# Shaping a minibinder against FabZ

The target is FabZ, the 3-hydroxyacyl-[acyl-carrier-protein] dehydratase from Pseudomonadota: MLIDVNQIKEVLPHRYPFLLIDRIISITENKKLVAIKNVTVNEPCFQGHFPGYPVMPGVLMIESMAQACALLGFEILKSRNEEKGASYLLTGVDGARFRRQVVPGDQLHLEVEYTKDRRGIWKFDCRATVDGELAVKAEITCAETDIEL

The starting design is an 82-residue minibinder: GKSDSEEILEMLEAYSDAMLKGELEKGIKILKLIYEKFPEKHVLFYLSKDGYLFVWSPDPELHRKLEKEAEKIYEKYKKENQ

Modelled complex:
């Protein structure tokens, strides 16, 4: 039911301070994945964003959704018997809408849905919520890469 | 010679140019090279269809330079497509 960070690290190459997924809480029909990120006061980004007023950078919200997309992409490849030692590289973001600030103490629910893939280019519809309230939505494009990280 | 920051900024410009021209494979190769050559910088680049480039680095000085370059690229793109 839960996929913890140790299992996530077996799939994603990201490490401190860029591993932004704490847990996967559901995967539905190899099409939708929900993951969480706990936002804490000790994160390195808050040294500079902003002194005296910690707010999670929008770019890191997008990166957390992209890491969730990569996890879903790996699960889909596994279900197709196409699993390789490949990674996913975030290559595009479209229609990004930021609807609220995200601050220490918030838990992001990263909801990503596979839409299509062709020639190693994958597209996902993504949203992140805090307590059911939309924080960001975007279409995210990832490319498969043969680089081992 | 050329600093890591100067090289990263040059590669960001090349990446942006390739992606905005629709040269997707070239742009992806440049992005991969940045991640391979400067993994310790943890540099992030994302390009929107509107030519807006999202940038990040945990190094505050590099991050500021990336933001400045992204603004410059965006303004160039807007002028060329007006």
């Amino acid at each position: 039911m839960l996929i913890d960070v140790n299992q996530i690290k077996e799939v994603l190459p990201h490490r401190y301070p860029f591993l932004l997924i704490d847990r996967i809480i559901s995967i539905t029909e190899n099409k939708k994945l929900v993951a969480i990120k706990n936002v804490t006061v000790n994160e390195p980004c808050f040294q500079g964003h902003f002194p005296g007023y910690p707010v999670m950078p929008g770019v890191l919200m997008i990166e957390s959704m992209a890491q969730a997309c990569a996890l879903l992409g790996f699960e889909i490849l596994k279900s197709r018997n196409e699993e390789k030692g490949a990674s996913y590289l975030l290559t595009g973001v479209d229609g990004a809408r930021f609807r609220r600030q995200v601050v220490p103490g918030d838990q992001l629910h990263l909801e990503v849905e596979y839409t299509k893939d062709r020639r190693g280019i994958w597209k996902f519809d993504c949203r992140a919520t805090v307590d059911g309230e939309l924080a960001v939505k975007a279409e995210i494009t990832c490319a498969e890469t043969d680089i081992e990280l | 010679g050329k600093s890591d920051s100067e090289e990263i900024l040059e590669m960001l410009e090349a990446y942006s140019d390739a992606m905005l021209k629709g040269e997707l494979e070239k742009g992806i190769k440049i992005l991969k090279l940045i991640y391979e050559k400067f993994p310790e910088k943890h540099v992030l680049f994302y390009l929107s269809k509107d030519g807006y480039l999202f940038v990040w680095s945990p190094d505050p000085e590099l991050h500021r330079k990336l933001e400045k370059e992204a603004e410059k690229i965006y303004e160039k793109y807007k002028k060329e497509n007006q």

The site spans a helical patch around target V59, I62 and E63, strands including target L89 to D94 and A143 to T145, and loop residues such as target P17 and I147. All structures and binding outcomes here are computed predictions, with nothing measured at the bench.

Each mutant is made from the incumbent, the best design so far. Target residues are labelled as such, and all others belong to the binder.

## 1. Positions 46 and 47

The first strand takes Y to E at position 46 and L to Y at position 47. The starting design cannot be placed reliably on FabZ, so neither has assignable contacts. Next to it, the mutant is predicted to bind worse and is dropped. Its placement is also uncertain, leaving no structural explanation.

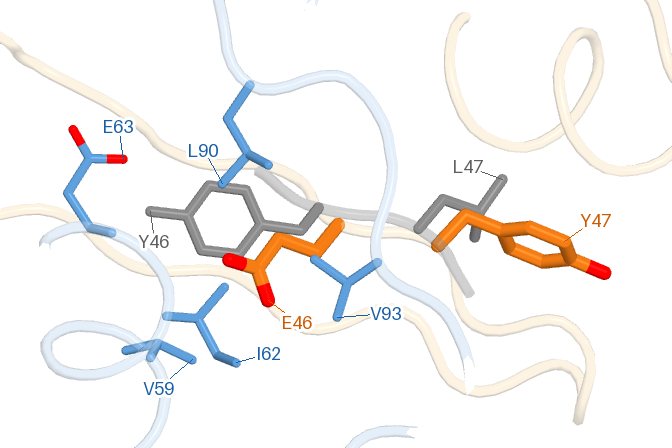
Y to E at position 46 and L to Y at position 47, old side chains gray and new orange, with target V59, I62, E63, L90 and V93 in blue. These views use one predicted model apiece and draw its polar contacts as dashes; a bond that most other predictions lack is treated as absent in the text.

## 2. Position 58

A loop residue with no defined partner is swapped, P to L at position 58. The predicted outcome is an improvement, making this the incumbent. The binder now settles on FabZ with L58 against target P44. Leucine probably adds hydrophobic reach, though releasing proline's backbone constraint could also help.

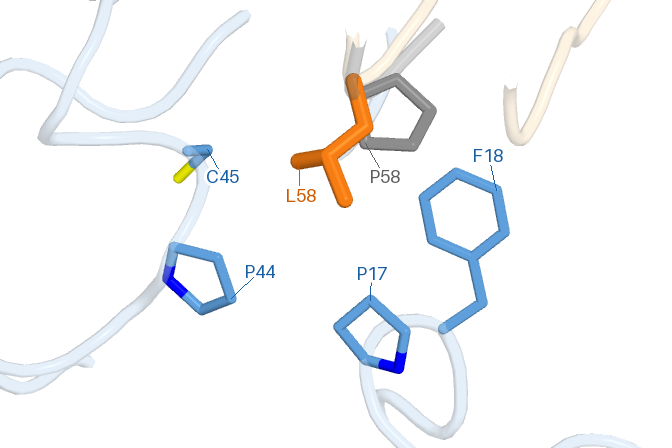
P to L at position 58, with target P17, F18, P44 and C45.

## 3. Positions 47 and 54

The swaps are L to Y at position 47, whose backbone pairs with target V93, and F to R at position 54, whose ring extends from the second strand to target I62, V93 and F98. The expected effect on affinity is severely detrimental, and both are discarded. No reliable pose survives. Burying arginine's charge is a plausible cause, but the tyrosine may contribute.

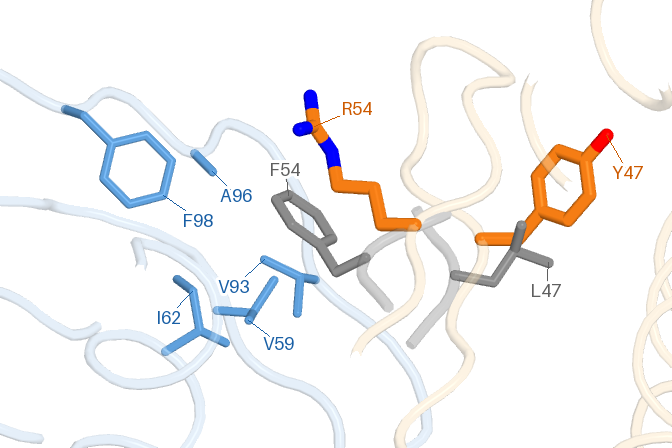
L to Y at position 47 and F to R at position 54, with target I62, V93 and F98.

## 4. Position 46

Y to L at position 46 replaces a tyrosine that lies against target V59, I62, E63, L90 and V93 and hydrogen-bonds to that glutamate. The mutant is predicted to bind worse than the incumbent, which stays. Leucine keeps only target V59, I62 and L90, suggesting it fills the space less well than a ring. Elsewhere, L58 gains target P17 and L24 loses target T91.

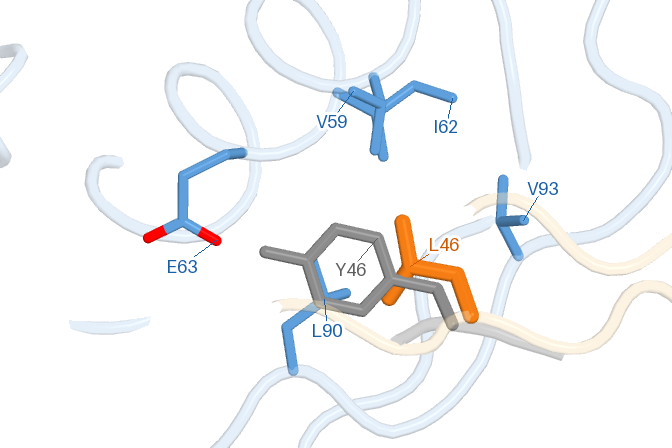
Y to L at position 46, with target V59, I62, E63, L90 and V93.

## 5. Positions 15 and 46

Y to L at position 46 returns to the same patch, alongside Y to F at position 15, a first-helix residue grazing target T91. The predicted outcome is essentially no change, so neither is kept. L46 meets target L90, G92 and V93, while F15 has no stable partner. K49 trades its backbone hydrogen bond to target D94 for salt bridges with target D94 and E139. Since the leucine alone was harmful, F15 appears to compensate indirectly.

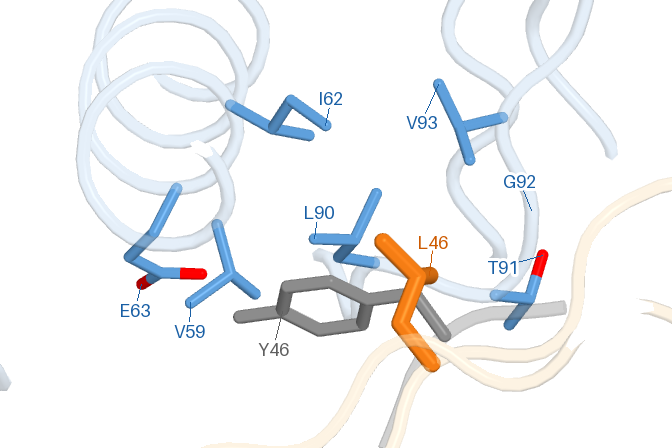
Y to L at position 46, with target V59, L90, G92 and V93.

## 6. Positions 29 and 46

K to E at position 29, a second-helix residue without a lasting contact, accompanies Y to F at position 46, which removes the hydroxyl from the tyrosine bonded to target E63. The expected effect on affinity is beneficial, and both carry forward. F46 retains target V59, I62, L90 and V93. The hydrogen bond looks dispensable, although either swap could supply the gain.

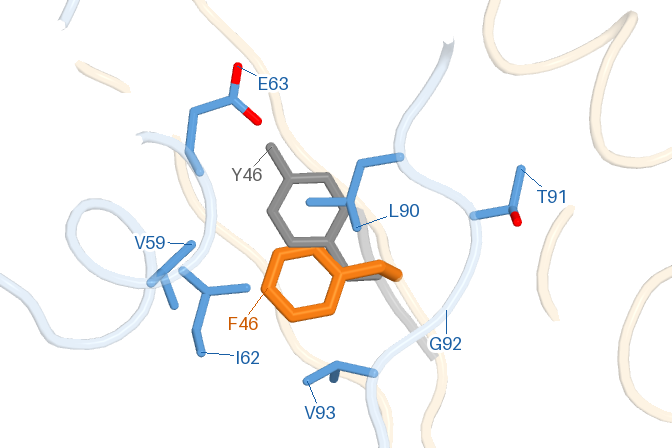
Y to F at position 46, with target V59, I62, E63, L90 and V93.

## 7. Positions 54 and 55

Next come F to M at position 54, which rests on target V59 and V93, and V to I at position 55, which brushes target V59. Against the incumbent, predicted binding is worse, and both are dropped. M54 adds target I62, and D50 bonds to the backbone of target G95. However, Y15, L24 and I28 lose contacts with target T91, I121 and A143 respectively, so the strand may be accommodated at the helices' expense.

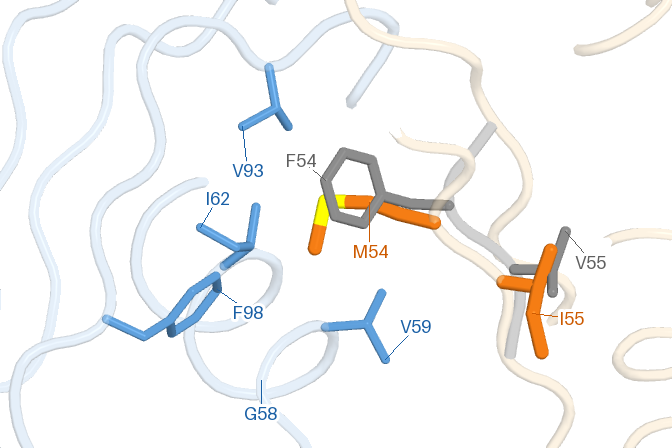
F to M at position 54 and V to I at position 55, with target V59, I62 and V93.

## 8. Positions 36 and 45

The binder receives E to K at position 36 and F to E at position 45, residues that only skim target I147 and L90 respectively. The predicted outcome is a steep decline, and the incumbent stands. The mutant has no dependable placement, perhaps because a charge in place of phenylalanine destabilizes the first strand.

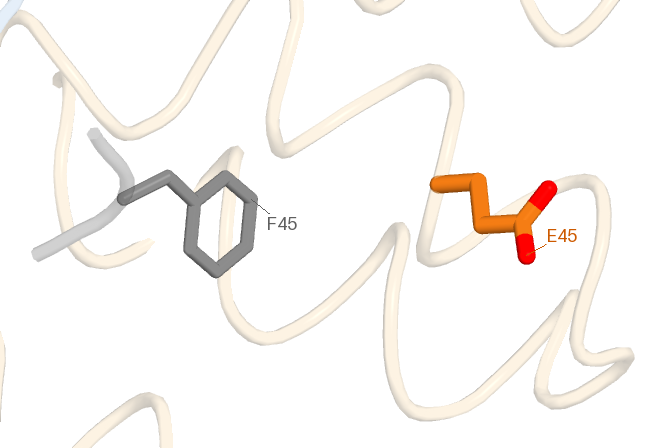
F to E at position 45, overlaid on the incumbent's pose, with no target residue near enough to draw.

## 9. Positions 36 and 47

E to K at position 36, beside target I147, now comes with L to I at position 47, the backbone partner of target V93. The expected effect on affinity is favorable, giving a new incumbent. K36 makes no persistent contact, while I47 forms backbone hydrogen bonds with both target T91 and V93. Beta-branched isoleucine favors strands and may extend the pairing, though its effect is not isolated.

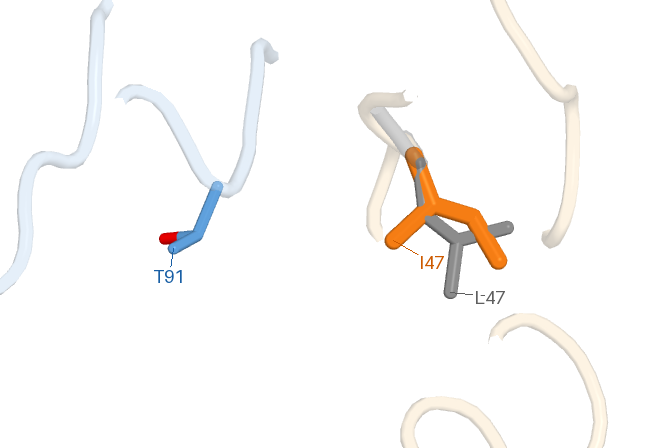
L to I at position 47, with target T91.

## 10. Positions 15 and 69

Y to F at position 15 replaces a tyrosine now hydrogen-bonded to the backbone of target T91, and E to K at position 69 alters a third-helix residue with no regular partner. This mutant is predicted to bind better than the incumbent and replaces it. F15 merely grazes target T91 and K69 stays unengaged, so the contacts do not explain the gain.

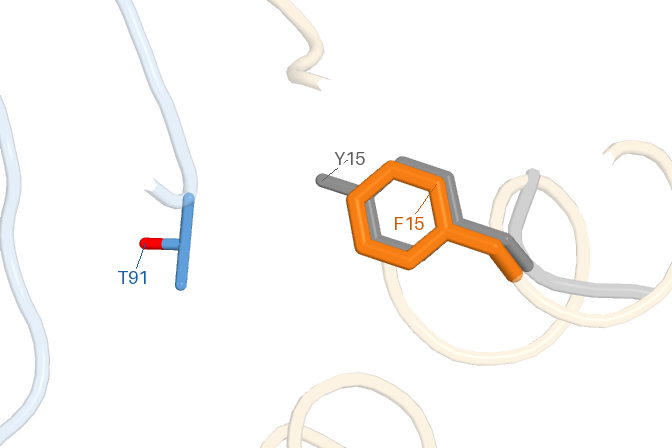
Y to F at position 15, with target T91.

## 11. Positions 31 and 49

Here the swaps are L to M at position 31 and K to L at position 49. L31 lightly touches target L89, L90 and T91, while K49 lies against target D94, with a backbone hydrogen bond, near the like-charged target K123. The predicted outcome is a large decline, and neither is kept. L49 preserves the bond but loses the packing, and M31 only brushes target L90. Leucine may suit the neighboring acid poorly, despite removing a repulsion.

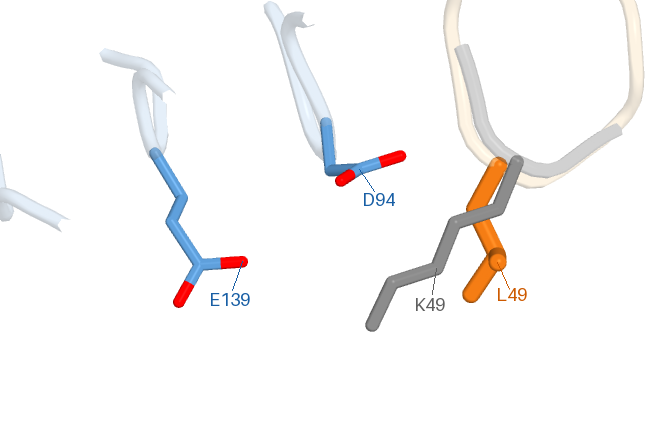
K to L at position 49, with target D94 and E139.

## 12. Positions 28 and 32

The second helix takes I to V at position 28 and K to A at position 32. I28 sits on target A143, while K32 hydrogen-bonds to target T145 and leans on target I147. The expected effect on affinity is beneficial, and both are adopted. V28 lightly touches target L89, T91 and A143 to T145, and E29 joins A32 against target I147. Smaller side chains may let the helix settle closer.

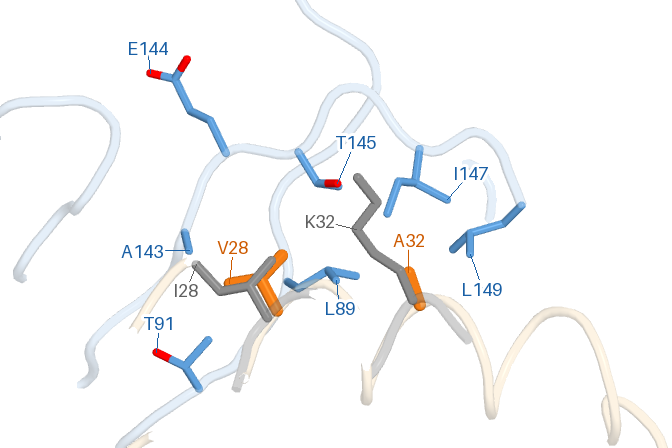
I to V at position 28 and K to A at position 32, with target A143, T145 and I147.

## 13. Positions 36 and 48

K to H at position 36 and S to I at position 48 alter marginal contacts, the former with target E148, the latter with target V93 and D94. Predicted binding is far worse than the incumbent's, so both go. H36 still grazes target E148, but Y35 loses target L89, L44 loses target V59, and K49 loses its backbone bond to target D94. Bulk at 48 could be disturbing the strand's fit.

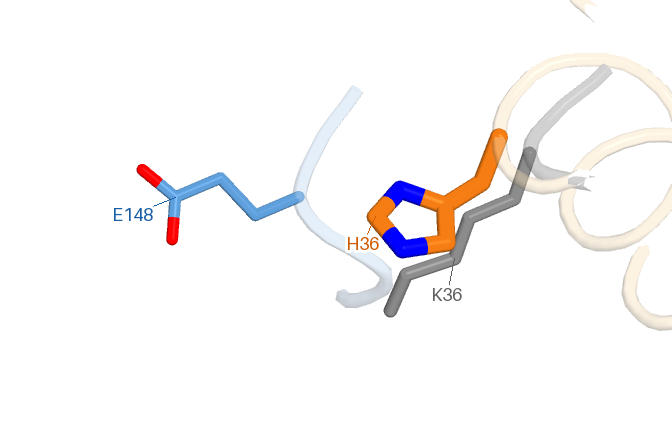
K to H at position 36, with target E148.

## 14. Positions 31 and 48

L to F at position 31, which presses on target T91, is paired with S to A at position 48, which skims target V93 and D94. The predicted outcome is a sharp decline, leaving the incumbent in place. F31 shifts to target L89, while A48 keeps serine's light contacts. The ring may misalign the helix, or serine's hydroxyl may matter in ways the contacts miss.

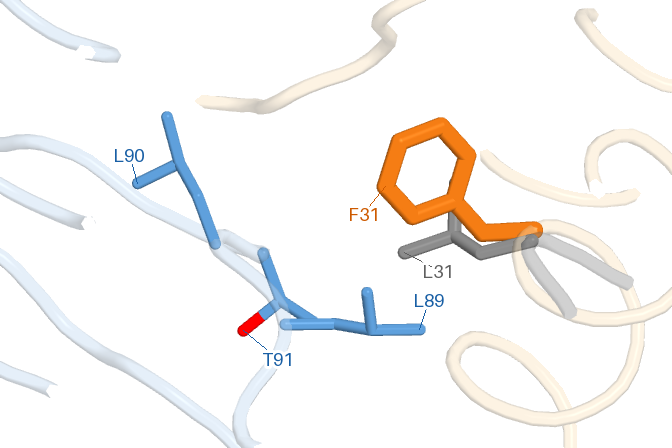
L to F at position 31, with target L89, L90 and T91.

## 15. Positions 24 and 30

This mutant carries L to I at position 24, against target I121, and I to V at position 30, which lacks a steady partner. Little effect on affinity is expected, and the incumbent remains. I24 holds the same contact, V30 adds none, and L31 gains target L89. These conservative swaps seem tolerated.

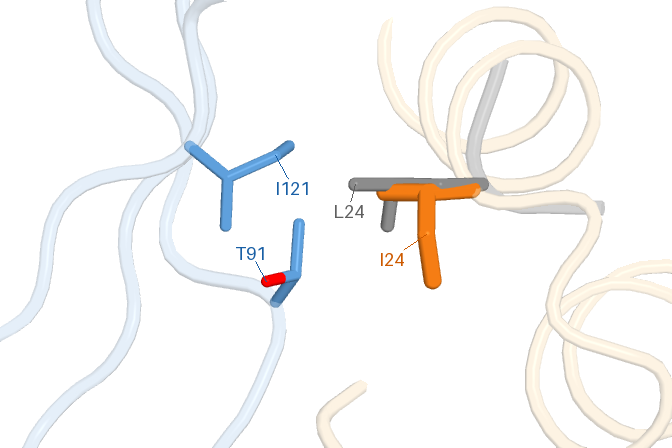
L to I at position 24, with target T91 and I121.

## 16. Positions 32 and 35

A to S at position 32 and Y to K at position 35 replace residues resting on target I147 and L89 respectively. The predicted outcome is no real change, and neither carries forward. Both contacts persist, S32 hydrogen-bonds to target T145, and K35 reaches target L149. E29 loses target I147, possibly offsetting those additions.

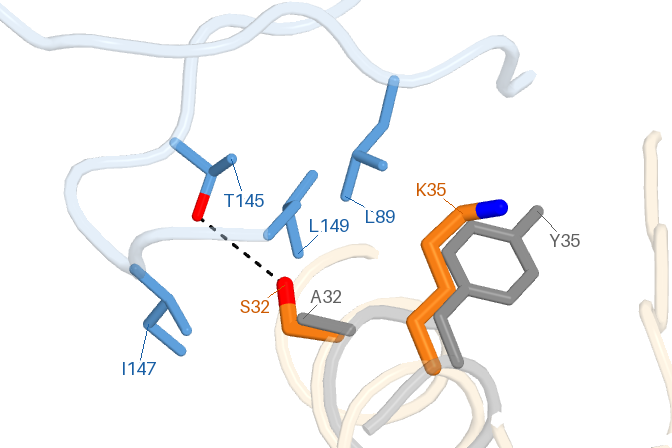
A to S at position 32 and Y to K at position 35, with target L89, T145, I147 and L149.

## 17. Positions 32 and 54

A to V at position 32, on target I147, joins F to L at position 54, on target V59 and V93. The expected effect on affinity is strongly detrimental, and the mutant is discarded. V32 adds target L149, but E29 loses target I147 and L54 loses target V59. Leucine probably covers less of the patch, and valine may also shift the helix.

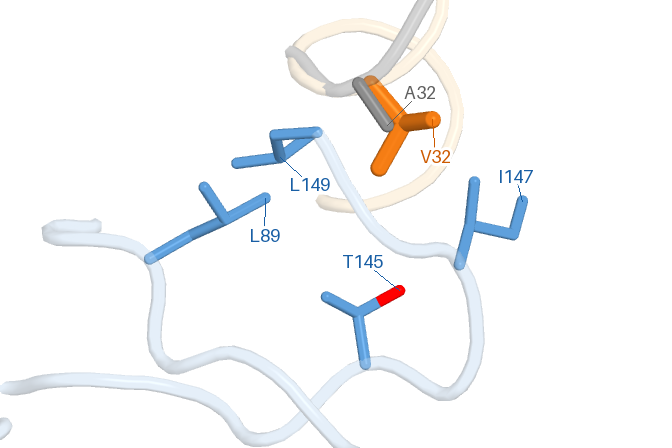
A to V at position 32, with target L89, T145, I147 and L149.

## 18. Positions 54 and 58

F to L at position 54, again over target V59 and V93, comes with L to V at position 58, on target P44. The mutant is predicted to bind far worse than the incumbent, which holds. L54 keeps only target V59, and V58 just brushes target P17. E29, H42 and L44 lose target I147, P17 and V59 respectively. Shrinking two hydrophobic anchors apparently loosens the wider interface.

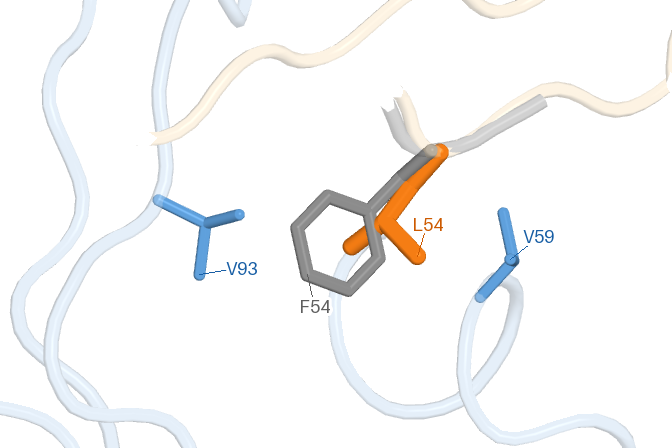
F to L at position 54, with target V59 and V93.

## 19. Positions 31 and 58

L to M at position 31 and L to R at position 58 replace the leucines against target T91 and P44 respectively. The predicted outcome is a decline, and neither is kept. M31 only grazes target L89, and R58 moves to target P17. V28 gains target A143, but L44 loses target V59. The flexible replacements may fit less snugly than leucine.

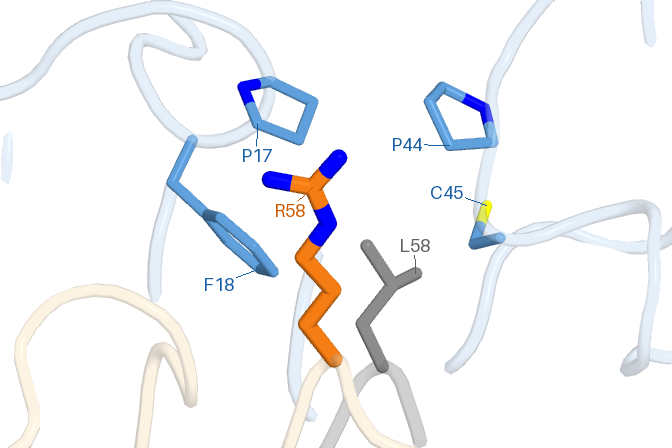
L to R at position 58, with target P17, F18, P44 and C45.

## What FabZ wants from a binder

The best design is mutant 12, predicted to bind far better than the start, with a confidently modelled interface: GKSDSEEILEMLEAFSDAMLKGELEKGVEILALIYKKFPEKHVLFFISKDGYLFVWSLDPELHRKLEKKAEKIYEKYKKENQ

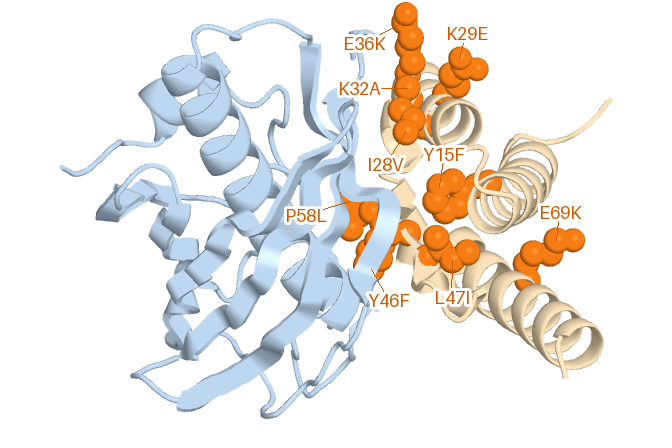
The final complex, target pale blue and binder pale orange, with side chains that differ from the start as orange spheres.

The predictions favor a paired strand surrounded by hydrophobic packing. I47 pairs with the backbone of target T91 and V93, and K49 engages target D94. Phenylalanines at 46 and 54 cover target V59 and V93, helped by L44 on target F18, V59 and E63, and W56 on target C45, P57, V59 and L60. H42 meets target P17, and leucine at 58, the only improvement made by a lone swap, meets target P44.

Along the second helix, the predictions favor an aliphatic residue at 24 for target I121, leucine at 31 for target T91, a long or aromatic side chain at 35 for target L89, and small residues at 28 and 32. Extra side-chain hydrogen bonds bring no consistent benefit.

They disfavor charges at strand positions 45, 46 and 54, aliphatic replacements for the rings at 46 and 54, tyrosine at 47, and departures from L31, S48, K49 or L58. Most of these cautions come from paired swaps, so individual blame remains uncertain.